# Side chains at the interface of a minibinder and a Bacteroidales aspartic protease

The starting design was a 63-residue, three-helix minibinder modelled against a clan AA aspartic protease from Bacteroidales.

Target sequence: MPKIIPFKIIQLDAKSFHPILTGRLGDDDINLILDTGASRTVLGKHITKEFPTIECEAEEAFAAGINAQTMEVEQLEIPEITIGESTFENLLVFSTNLDGISEIYQKMAGLKIDGLIGCDFLVKYKATINFKMRKIVLYP

Starting binder: NKIIDEVIEILEPLVEQAVRAGNPRAPEMQRLLEEAKRLARAGDYEGARSALVRLLEERTAFQ

The predicted pose of the binder on its target:
């Protein structure tokens, strides 16, 4: 059965449009940027501290960031995350410090950003992004 | 503009980090940050905000 996740669009200025998904990780309500320009899904360390990291090849770490050796980027498996009203299990993500980015979105739009959903997720789940209806449709 | 100045202050160390890490987007991020500063000093806060938004979008793309 397809999973349907609504998104909202926020603007940081008159010419920007940022699709936002909402969800939950553990006890935290989370906001995620839907970003087709990102190859990898990334979550902030402030919501991922309790998950064990997994071994990450240098090529995968490079795709998630500039260089794993010079950026604090870790890969980890999220046992369970809710996006919209849909649950995803054993999700592989990268984790990095997003505090500055989150503070900027808070100051400019009043919204705490906890991560971004990238093309790895969208391709895996065969996503259709519907801007008219403001939803994504996923086929697990 | 207080919000603009605060965002610039948050972004300065993040751009410096991208430069030190060899981020291929870092030169454009630096250009946008300097443009935002110049526009803010000139009192063009709408232009400064626009440059900062483009900088923020460049940072989050992870390309």
């Amino acid at each position: 059965m397809p999973k349907i996740i609504p998104f909202k669009i926020i603007q940081l200025d008159a010419k920007s449009f940022h699709p936002i998904l909402t969800g939950r990780l553990g006890d935290d309500d989370i906001n995620l940027i839907l970003d087709t320009g990102a190859s990898r899904t990334v979550l902030g360390k402030h919501i991922t501290k309790e998950f064990p990291t997994i071994e990450c090849e240098a090529e995968e770490a490079f795709a998630a960031g500039i260089n794993a050796q010079t950026m604090e980027v870790e890969q980890l498996e999220i046992p369970e995350i809710t996006i919209g009203e849909s649950t995803f299990e054993n999700l592989l993500v990268f984790s990095t410090n997003l505090d500055g980015i989150s503070e900027i979105y808070q100051k400019m739009a009043g919204l705490k950003i906890d991560g971004l959903i990238g093309c790895d997720f969208l391709v895996k789940y065969k996503a259709t992004i519907n801007f008219k209806m403001r939803k994504i449709v996923l086929y697990p | 503009n207080k919000i603009i100045d605060e965002v610039i202050e948050i972004l300065e160390p993040l751009v410096e980090q991208a430069v030190r890490a060899g981020n291929p987007r870092a030169p454009e991020m630096q250009r946008l940050l300097e443009e935002a500063k110049r526009l803010a000093r000139a009192g063009d806060y709408e232009g400064a905000r626009s440059a900062l938004v483009r900088l923020l979008e460049e940072r989050t793309a992870f390309q």

The binder's first helix lay along a target helix, with Val7, Ile10 and Leu11 gathered around target Ile104 and Glu6 forming a salt bridge to target Lys107. From the third helix, Leu56 met target Ile101, Ile104 and Tyr105, Val53 rested on target Leu12 and Asp13, and Arg49 hydrogen-bonded to the backbone of target Leu12 and Met108.

All structures and changes in binding here were computed, and none was measured. Each variant was made from, and compared with, the parent sequence, meaning the best design up to that point.

## The two helices facing target Ile104

The first variant, Arg49→Asn/Val53→Leu/Leu56→Met, lowered predicted affinity sharply. It could not be placed reliably on the target, so only the old contacts offer clues. Asparagine may be too short to reach the backbone that Arg49 had bonded to, while the other substitutions reshaped the hydrophobic face beside it.

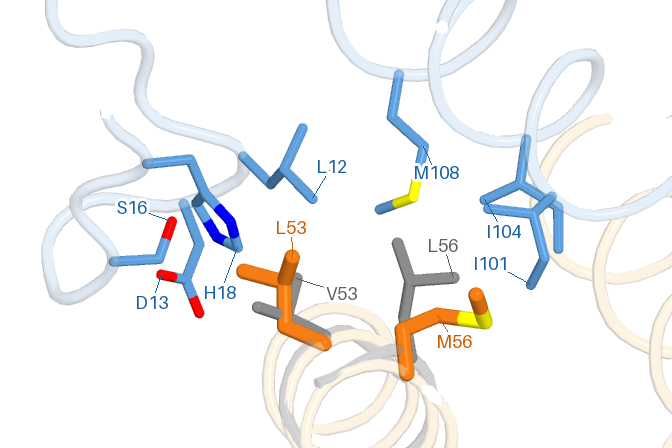
Leu56→Met and Val53→Leu overlaid on the parent pose near target Leu12, Asp13 and Ile104, with old side chains gray, new ones orange and target residues blue. The close-ups each come from a single predicted structure, whose polar contacts are dashed; the text counts only contacts that most of the models share.

With Ile10→Thr/Leu14→Gln/Phe62→Met, predicted affinity also fell steeply. Ile10 had touched target Gly100, Glu103, Ile104 and Lys107, but the smaller, polar threonine kept only Ile104. Gln14 stayed marginal, and residue 62 traded target Leu116 for Asn67 and a backbone hydrogen bond with Gly37. Binder Arg59 gained contact with target Ile101, but the thinner hydrophobic cover plausibly mattered more.

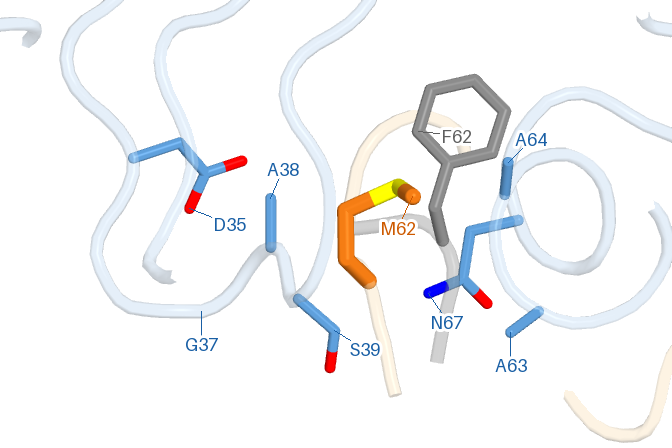
Phe62→Met among target Asp35, Gly37 and Asn67.

Glu6→Gln/Val7→Ile brought predicted affinity down. Ile7 kept the contacts with target Ile104 and Met108 and added Lys107, and binder Val53 gained target Met108. Neutral Gln6, however, offered target Lys107 a hydrogen bond in place of a salt bridge. The lost charge pairing is a likely cost, although neither substitution was tested alone.

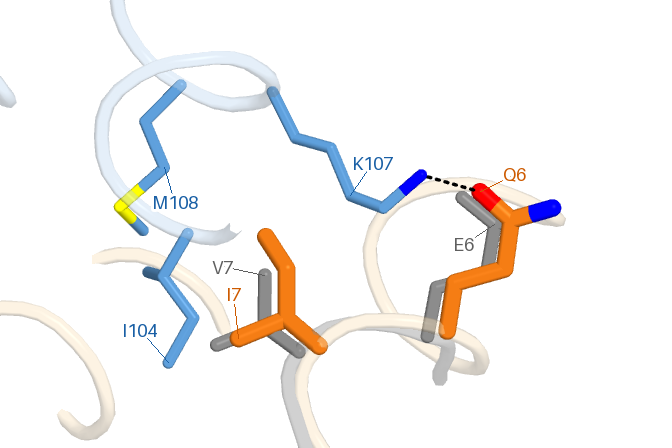
Val7→Ile and Glu6→Gln beside target Ile104, Lys107 and Met108.

Leu56→Arg/Arg59→Tyr produced a large fall in predicted affinity and left the binding mode uncertain. Arg59 had only grazed target Ile101, whereas Leu56 had sat against target Ile101, Ile104 and Tyr105. Putting a charge into that greasy patch was probably the greater burden, since arginine is costly to strip of water.

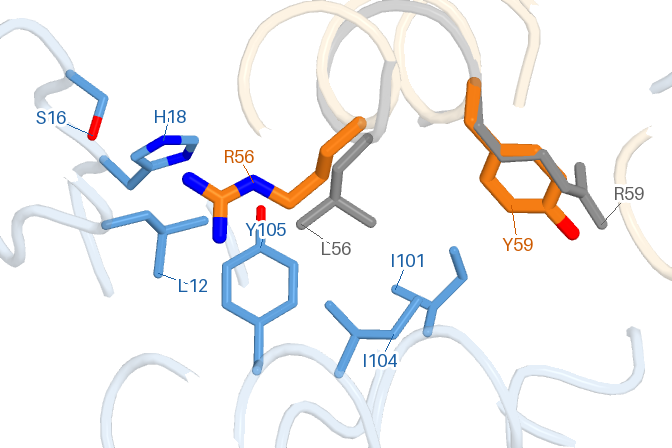
Leu56→Arg and Arg59→Tyr overlaid on the parent pose, with target Ile101, Ile104 and Tyr105.

For Arg49→Trp/Ser50→Thr, predicted affinity dropped far below the parent's. The binder adopted a different pose, with Trp49 against target Gly100, Ile101 and Ile104 and Thr50 making no lasting contact. The arginine's hydrogen bonds to the target backbone were gone, suggesting that they had helped set the binder's position.

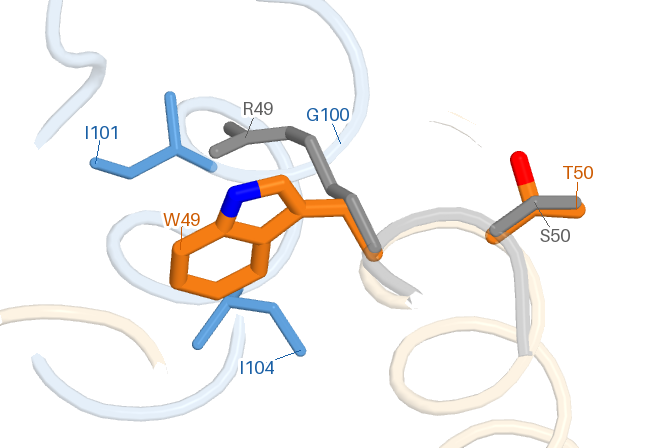
Arg49→Trp and Ser50→Thr with target Gly100, Ile101 and Ile104, the old binder superposed on the new pose.

Val7→Tyr/Ile10→His/Arg49→Tyr cut predicted affinity severely, and no dependable complex emerged. Rings replaced the compact aliphatic groups around target Ile104 and may have fitted poorly between the helices. Because Arg49 was removed too, the damage cannot be assigned to one site.

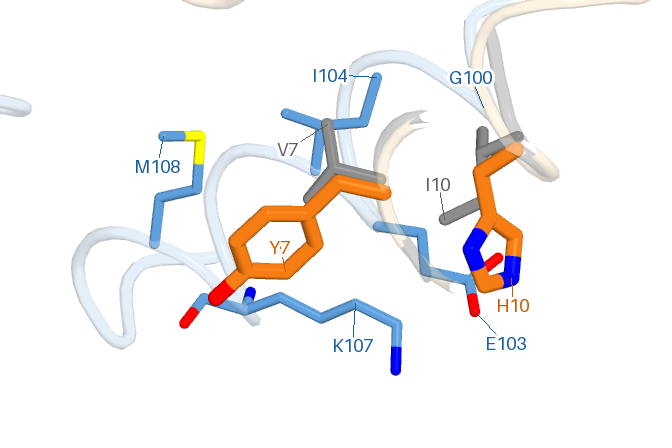
Val7→Tyr and Ile10→His overlaid on the parent pose along target Ile104, Lys107 and Met108.

After Ile10→Phe/Pro24→Ala/Val53→Ala, predicted affinity plunged, again without a trustworthy pose. Phenylalanine may have crowded the target helix, while the alanines offered less surface where Pro24 had met target Ile66 and Val53 had met target Leu12 and Asp13. Staying nonpolar was not enough for this combination.

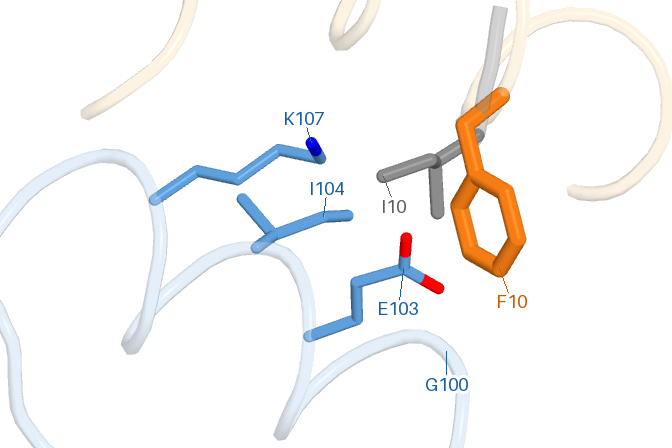
Ile10→Phe with target Gly100, Glu103, Ile104 and Lys107.

Glu6→Met/Val53→Phe likewise caused a steep drop in predicted affinity, with the binder's placement unresolved. Methionine cannot form the salt bridge to target Lys107, and phenylalanine probably needs more room than valine had beside target Leu12 and Asp13.

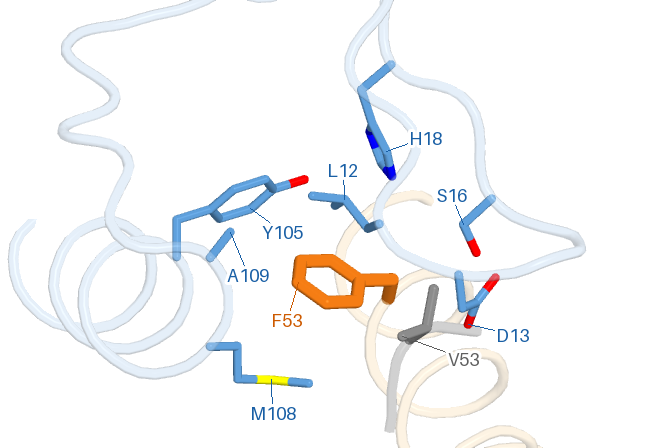
Val53→Phe near target Leu12, Asp13, His18 and Met108.

## The rim and the loop around target Asp13

Pro13→Gly/Asn23→His/Glu34→Ala raised predicted affinity, and this variant became the parent sequence. The contacts do not explain the gain. Binder positions 13 and 34 had no steady contact before or after, His23 lost the asparagine's faint touch on target Ile66, and binder Glu57 lost its hydrogen bond to target His18. Removing a proline from the first helix may have eased strain, but that is conjecture.

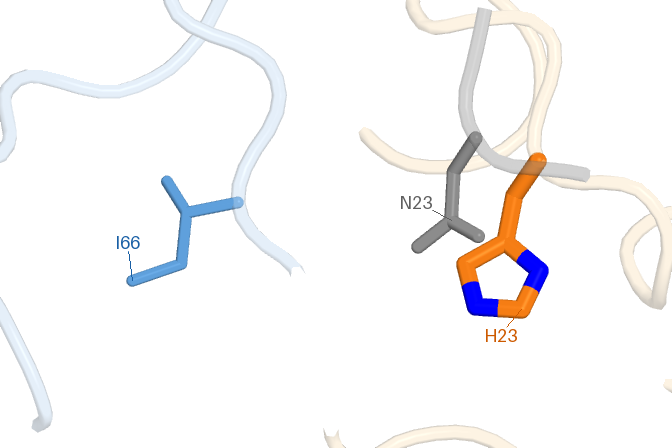
Asn23→His and target Ile66.

On this new parent, Ile10→Arg/Ser50→Asp sent predicted affinity sharply down and gave no credible pose. Ser50 now hydrogen-bonded to target Asp13 in the parent, so an aspartate there would bring like charges together. Arg10 also replaced a branched hydrocarbon against target Ile104 with a long, charged chain. Either could have been harmful.

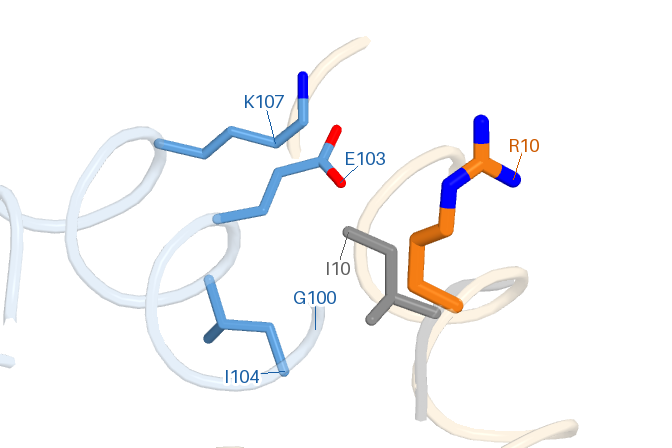
Ile10→Arg overlaid on the parent pose beside target Glu103, Ile104 and Lys107.

Gln17→Glu/Leu32→Asn/Phe62→Gly led to a heavy loss of predicted affinity. Gly62 made a backbone hydrogen bond with target Gly37 but gave up the ring's contacts with target Gly65, Ile66 and Leu116. Glu17 skimmed target Gln69 and Thr70, and binder His23 gained target Ile66 and Gln69. Position 32 stayed clear of the target, so any cost of asparagine there presumably came through the binder's own fold.

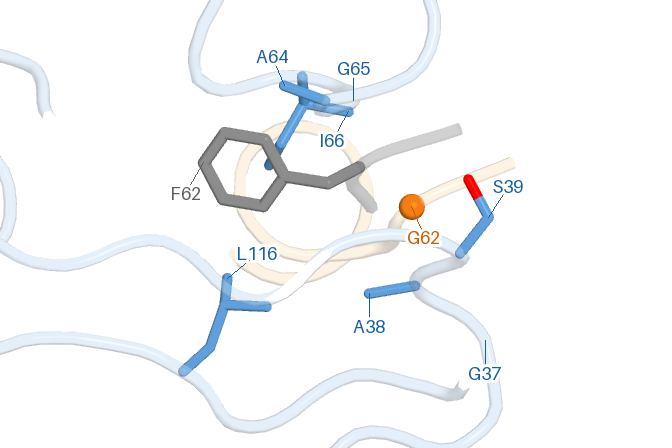
Phe62→Gly with target Gly37, Gly65, Ile66 and Leu116.

With Arg49→Ala/Gln63→Glu, predicted affinity fell a long way. The pose changed, leaving Ala49 against target Gly100, without the arginine's bonds to target Leu12 and Met108. Glu63 lost what had been only glancing contacts around target Gly37. This again pointed to Arg49 as an anchor, without isolating it.

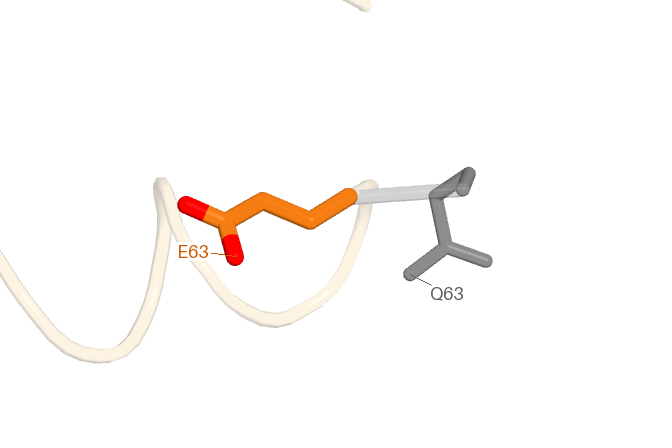
Gln63→Glu, with the old binder superposed on the new pose and no target residue near enough to draw.

Ser50→Thr/Val53→Lys reduced predicted affinity greatly, and the complex could not be modelled with confidence. Threonine retains a hydroxyl that might still bond to target Asp13. Lysine might seem a good partner for that aspartate, but Val53 had also covered target Leu12, where a charged group probably fits badly.

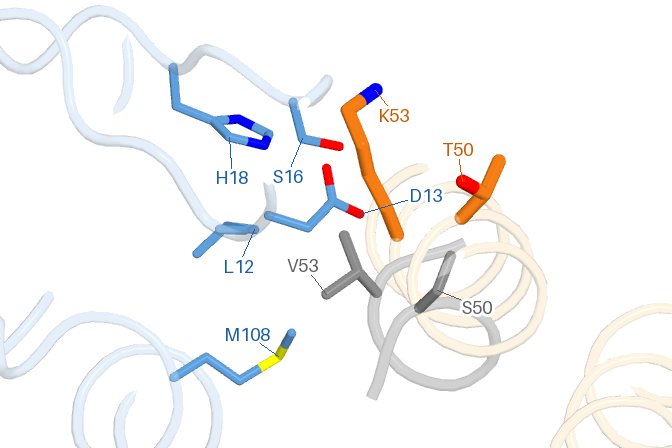
Val53→Lys and Ser50→Thr beside target Leu12, Asp13 and Ser16.

Ser50→Arg/Arg54→Glu lowered predicted affinity. The salt bridge to target Asp13 moved from Arg54 to Arg50, which also touched target Lys15, while Glu54 made no stable contact. The serine's hydrogen bond was gone, as were the contacts of binder Ile3 with target Lys107 and binder Phe62 with target Ile66. Relocating the positive charge apparently did not replace the original arrangement.

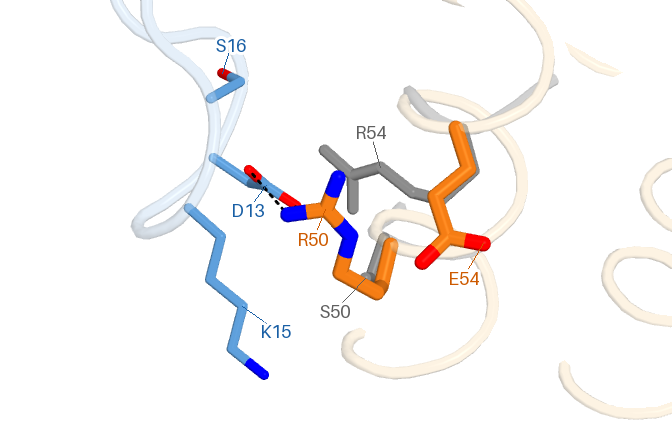
Ser50→Arg and Arg54→Glu with target Asp13, Lys15 and Ser16.

For Glu6→Lys/Ser50→Arg, the fall in predicted affinity was large, and no reliable pose was found. Lys6 put a positive charge where glutamate had paired with target Lys107. Since the previous variant still docked with Arg50, this reversal is the likelier cause, though the two also differed at position 54.

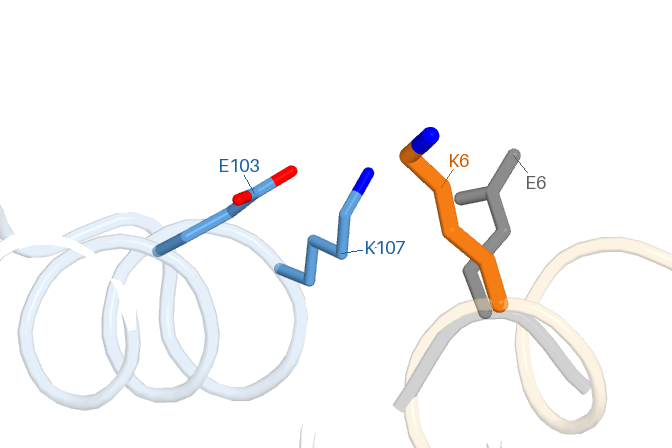
Glu6→Lys overlaid on the parent pose near target Glu103 and Lys107.

Leu14→Trp/Val53→Lys/Phe62→Leu pushed predicted affinity far down and left the docking ill defined. Lysine again replaced the valine over target Leu12. Tryptophan added bulk where Leu14 had lightly brushed the target helix, and Leu62 removed the ring beside target Leu116, so several causes are possible.

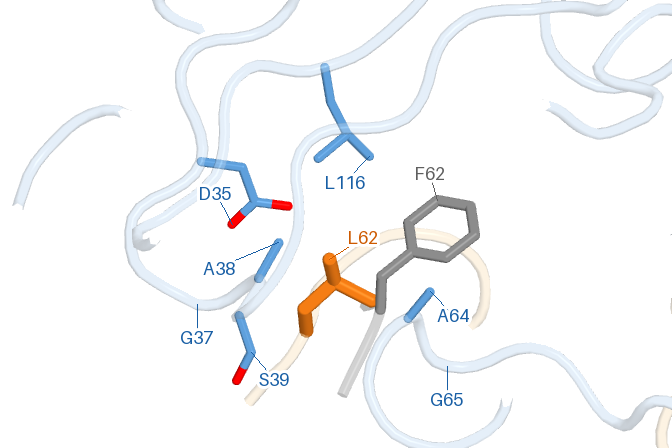
Phe62→Leu overlaid on the parent pose near target Gly37, Gly65 and Leu116.

## The helix ends and the surface around target Ile101

With Ala21→Leu/Arg54→Tyr/Glu57→Ser, predicted affinity declined. The pose shifted and Leu21 reached target Thr70, but Tyr54 lost the salt bridge to target Asp13 and Ser57 lost contact with target His18. Binder Arg49 gained target Asp13, Arg59 paired with target Asp35, and Phe62 moved from target Ile66 to Ile101, which binder Thr60 left. The new contacts seemingly did not make up for the old ones.

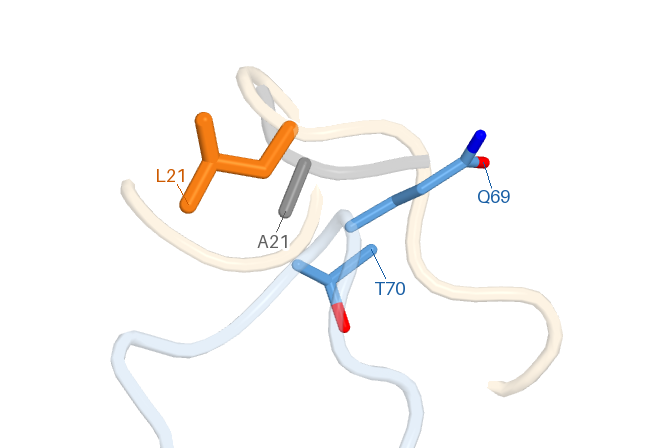
Ala21→Leu with target Gln69 and Thr70, the old binder superposed on the new pose.

Ile3→Thr/Thr60→Met gave a rise in predicted affinity and was carried forward as the parent sequence. Both sites kept their partners, target Lys107 for residue 3 and target Ile101 for residue 60, while binder Phe62 lost target Ile66. Methionine's longer nonpolar chain may suit the isoleucine better, and threonine may be more comfortable beside a charged lysine. Their contributions were not separated.

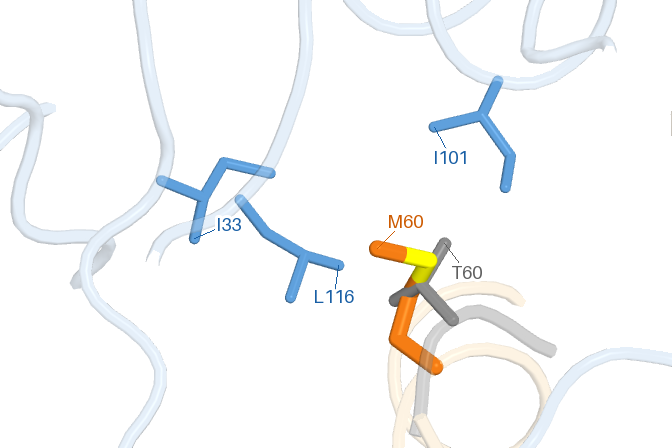
Thr60→Met among target Ile33, Ile101 and Leu116.

Lys2→Arg/Asp5→Glu/Ala21→Ser left predicted affinity essentially unchanged, and the parent was retained. The first two substitutions conserved charge at positions that did not engage the target. Ser21 picked up a contact with target Gln69, with no evident net benefit.

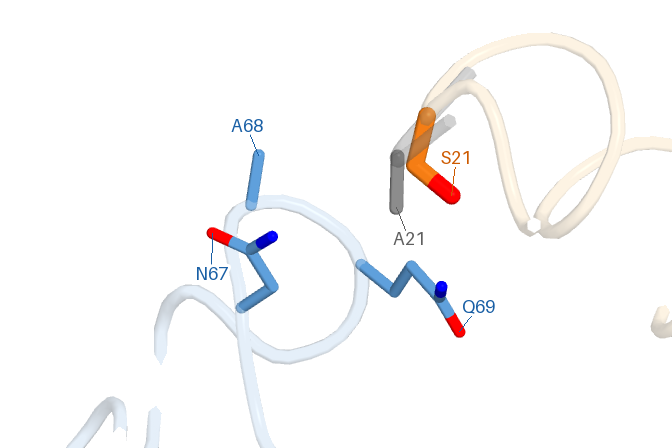
Ala21→Ser near target Asn67, Ala68 and Gln69.

## The whole interface

The best design combined Pro13→Gly/Asn23→His/Glu34→Ala with Ile3→Thr/Thr60→Met. Its predicted affinity exceeded that of the starting design, and its interface was modelled with confidence.

Final binder: NKTIDEVIEILEGLVEQAVRAGHPRAPEMQRLLAEAKRLARAGDYEGARSALVRLLEERMAFQ

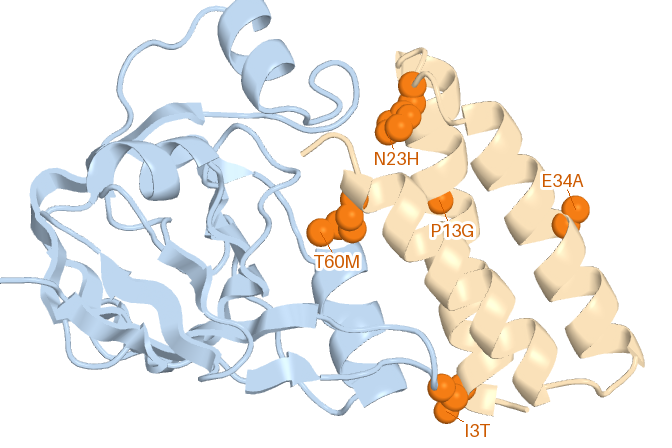
The final complex, with the target pale blue, the binder pale orange and side chains that differ from the start as orange spheres.

The predictions favored a closely fitted aliphatic center: binder Val7, Ile10, Leu11 and Leu56 around target Ile104, Val53 over target Leu12, and Met60 against target Ile101. Around it they favored specific polar partners: Glu6 for target Lys107, Arg49 for the backbone of target Leu12 and Met108, and Ser50 and Arg54 for target Asp13. Binder Glu57 hydrogen-bonded to target His18 again in the final design, although an earlier gain had come without that bond.

Every variant carried several substitutions, so these preferences remain inferences. Taken together, the predictions argued against aromatic or charged side chains in the aliphatic center, against removing the acid at binder position 6 or the arginines at 49 and 54, and against trading those interactions for peripheral contacts. They favored keeping the center and its polar anchors intact while adjusting the edges and the supporting scaffold.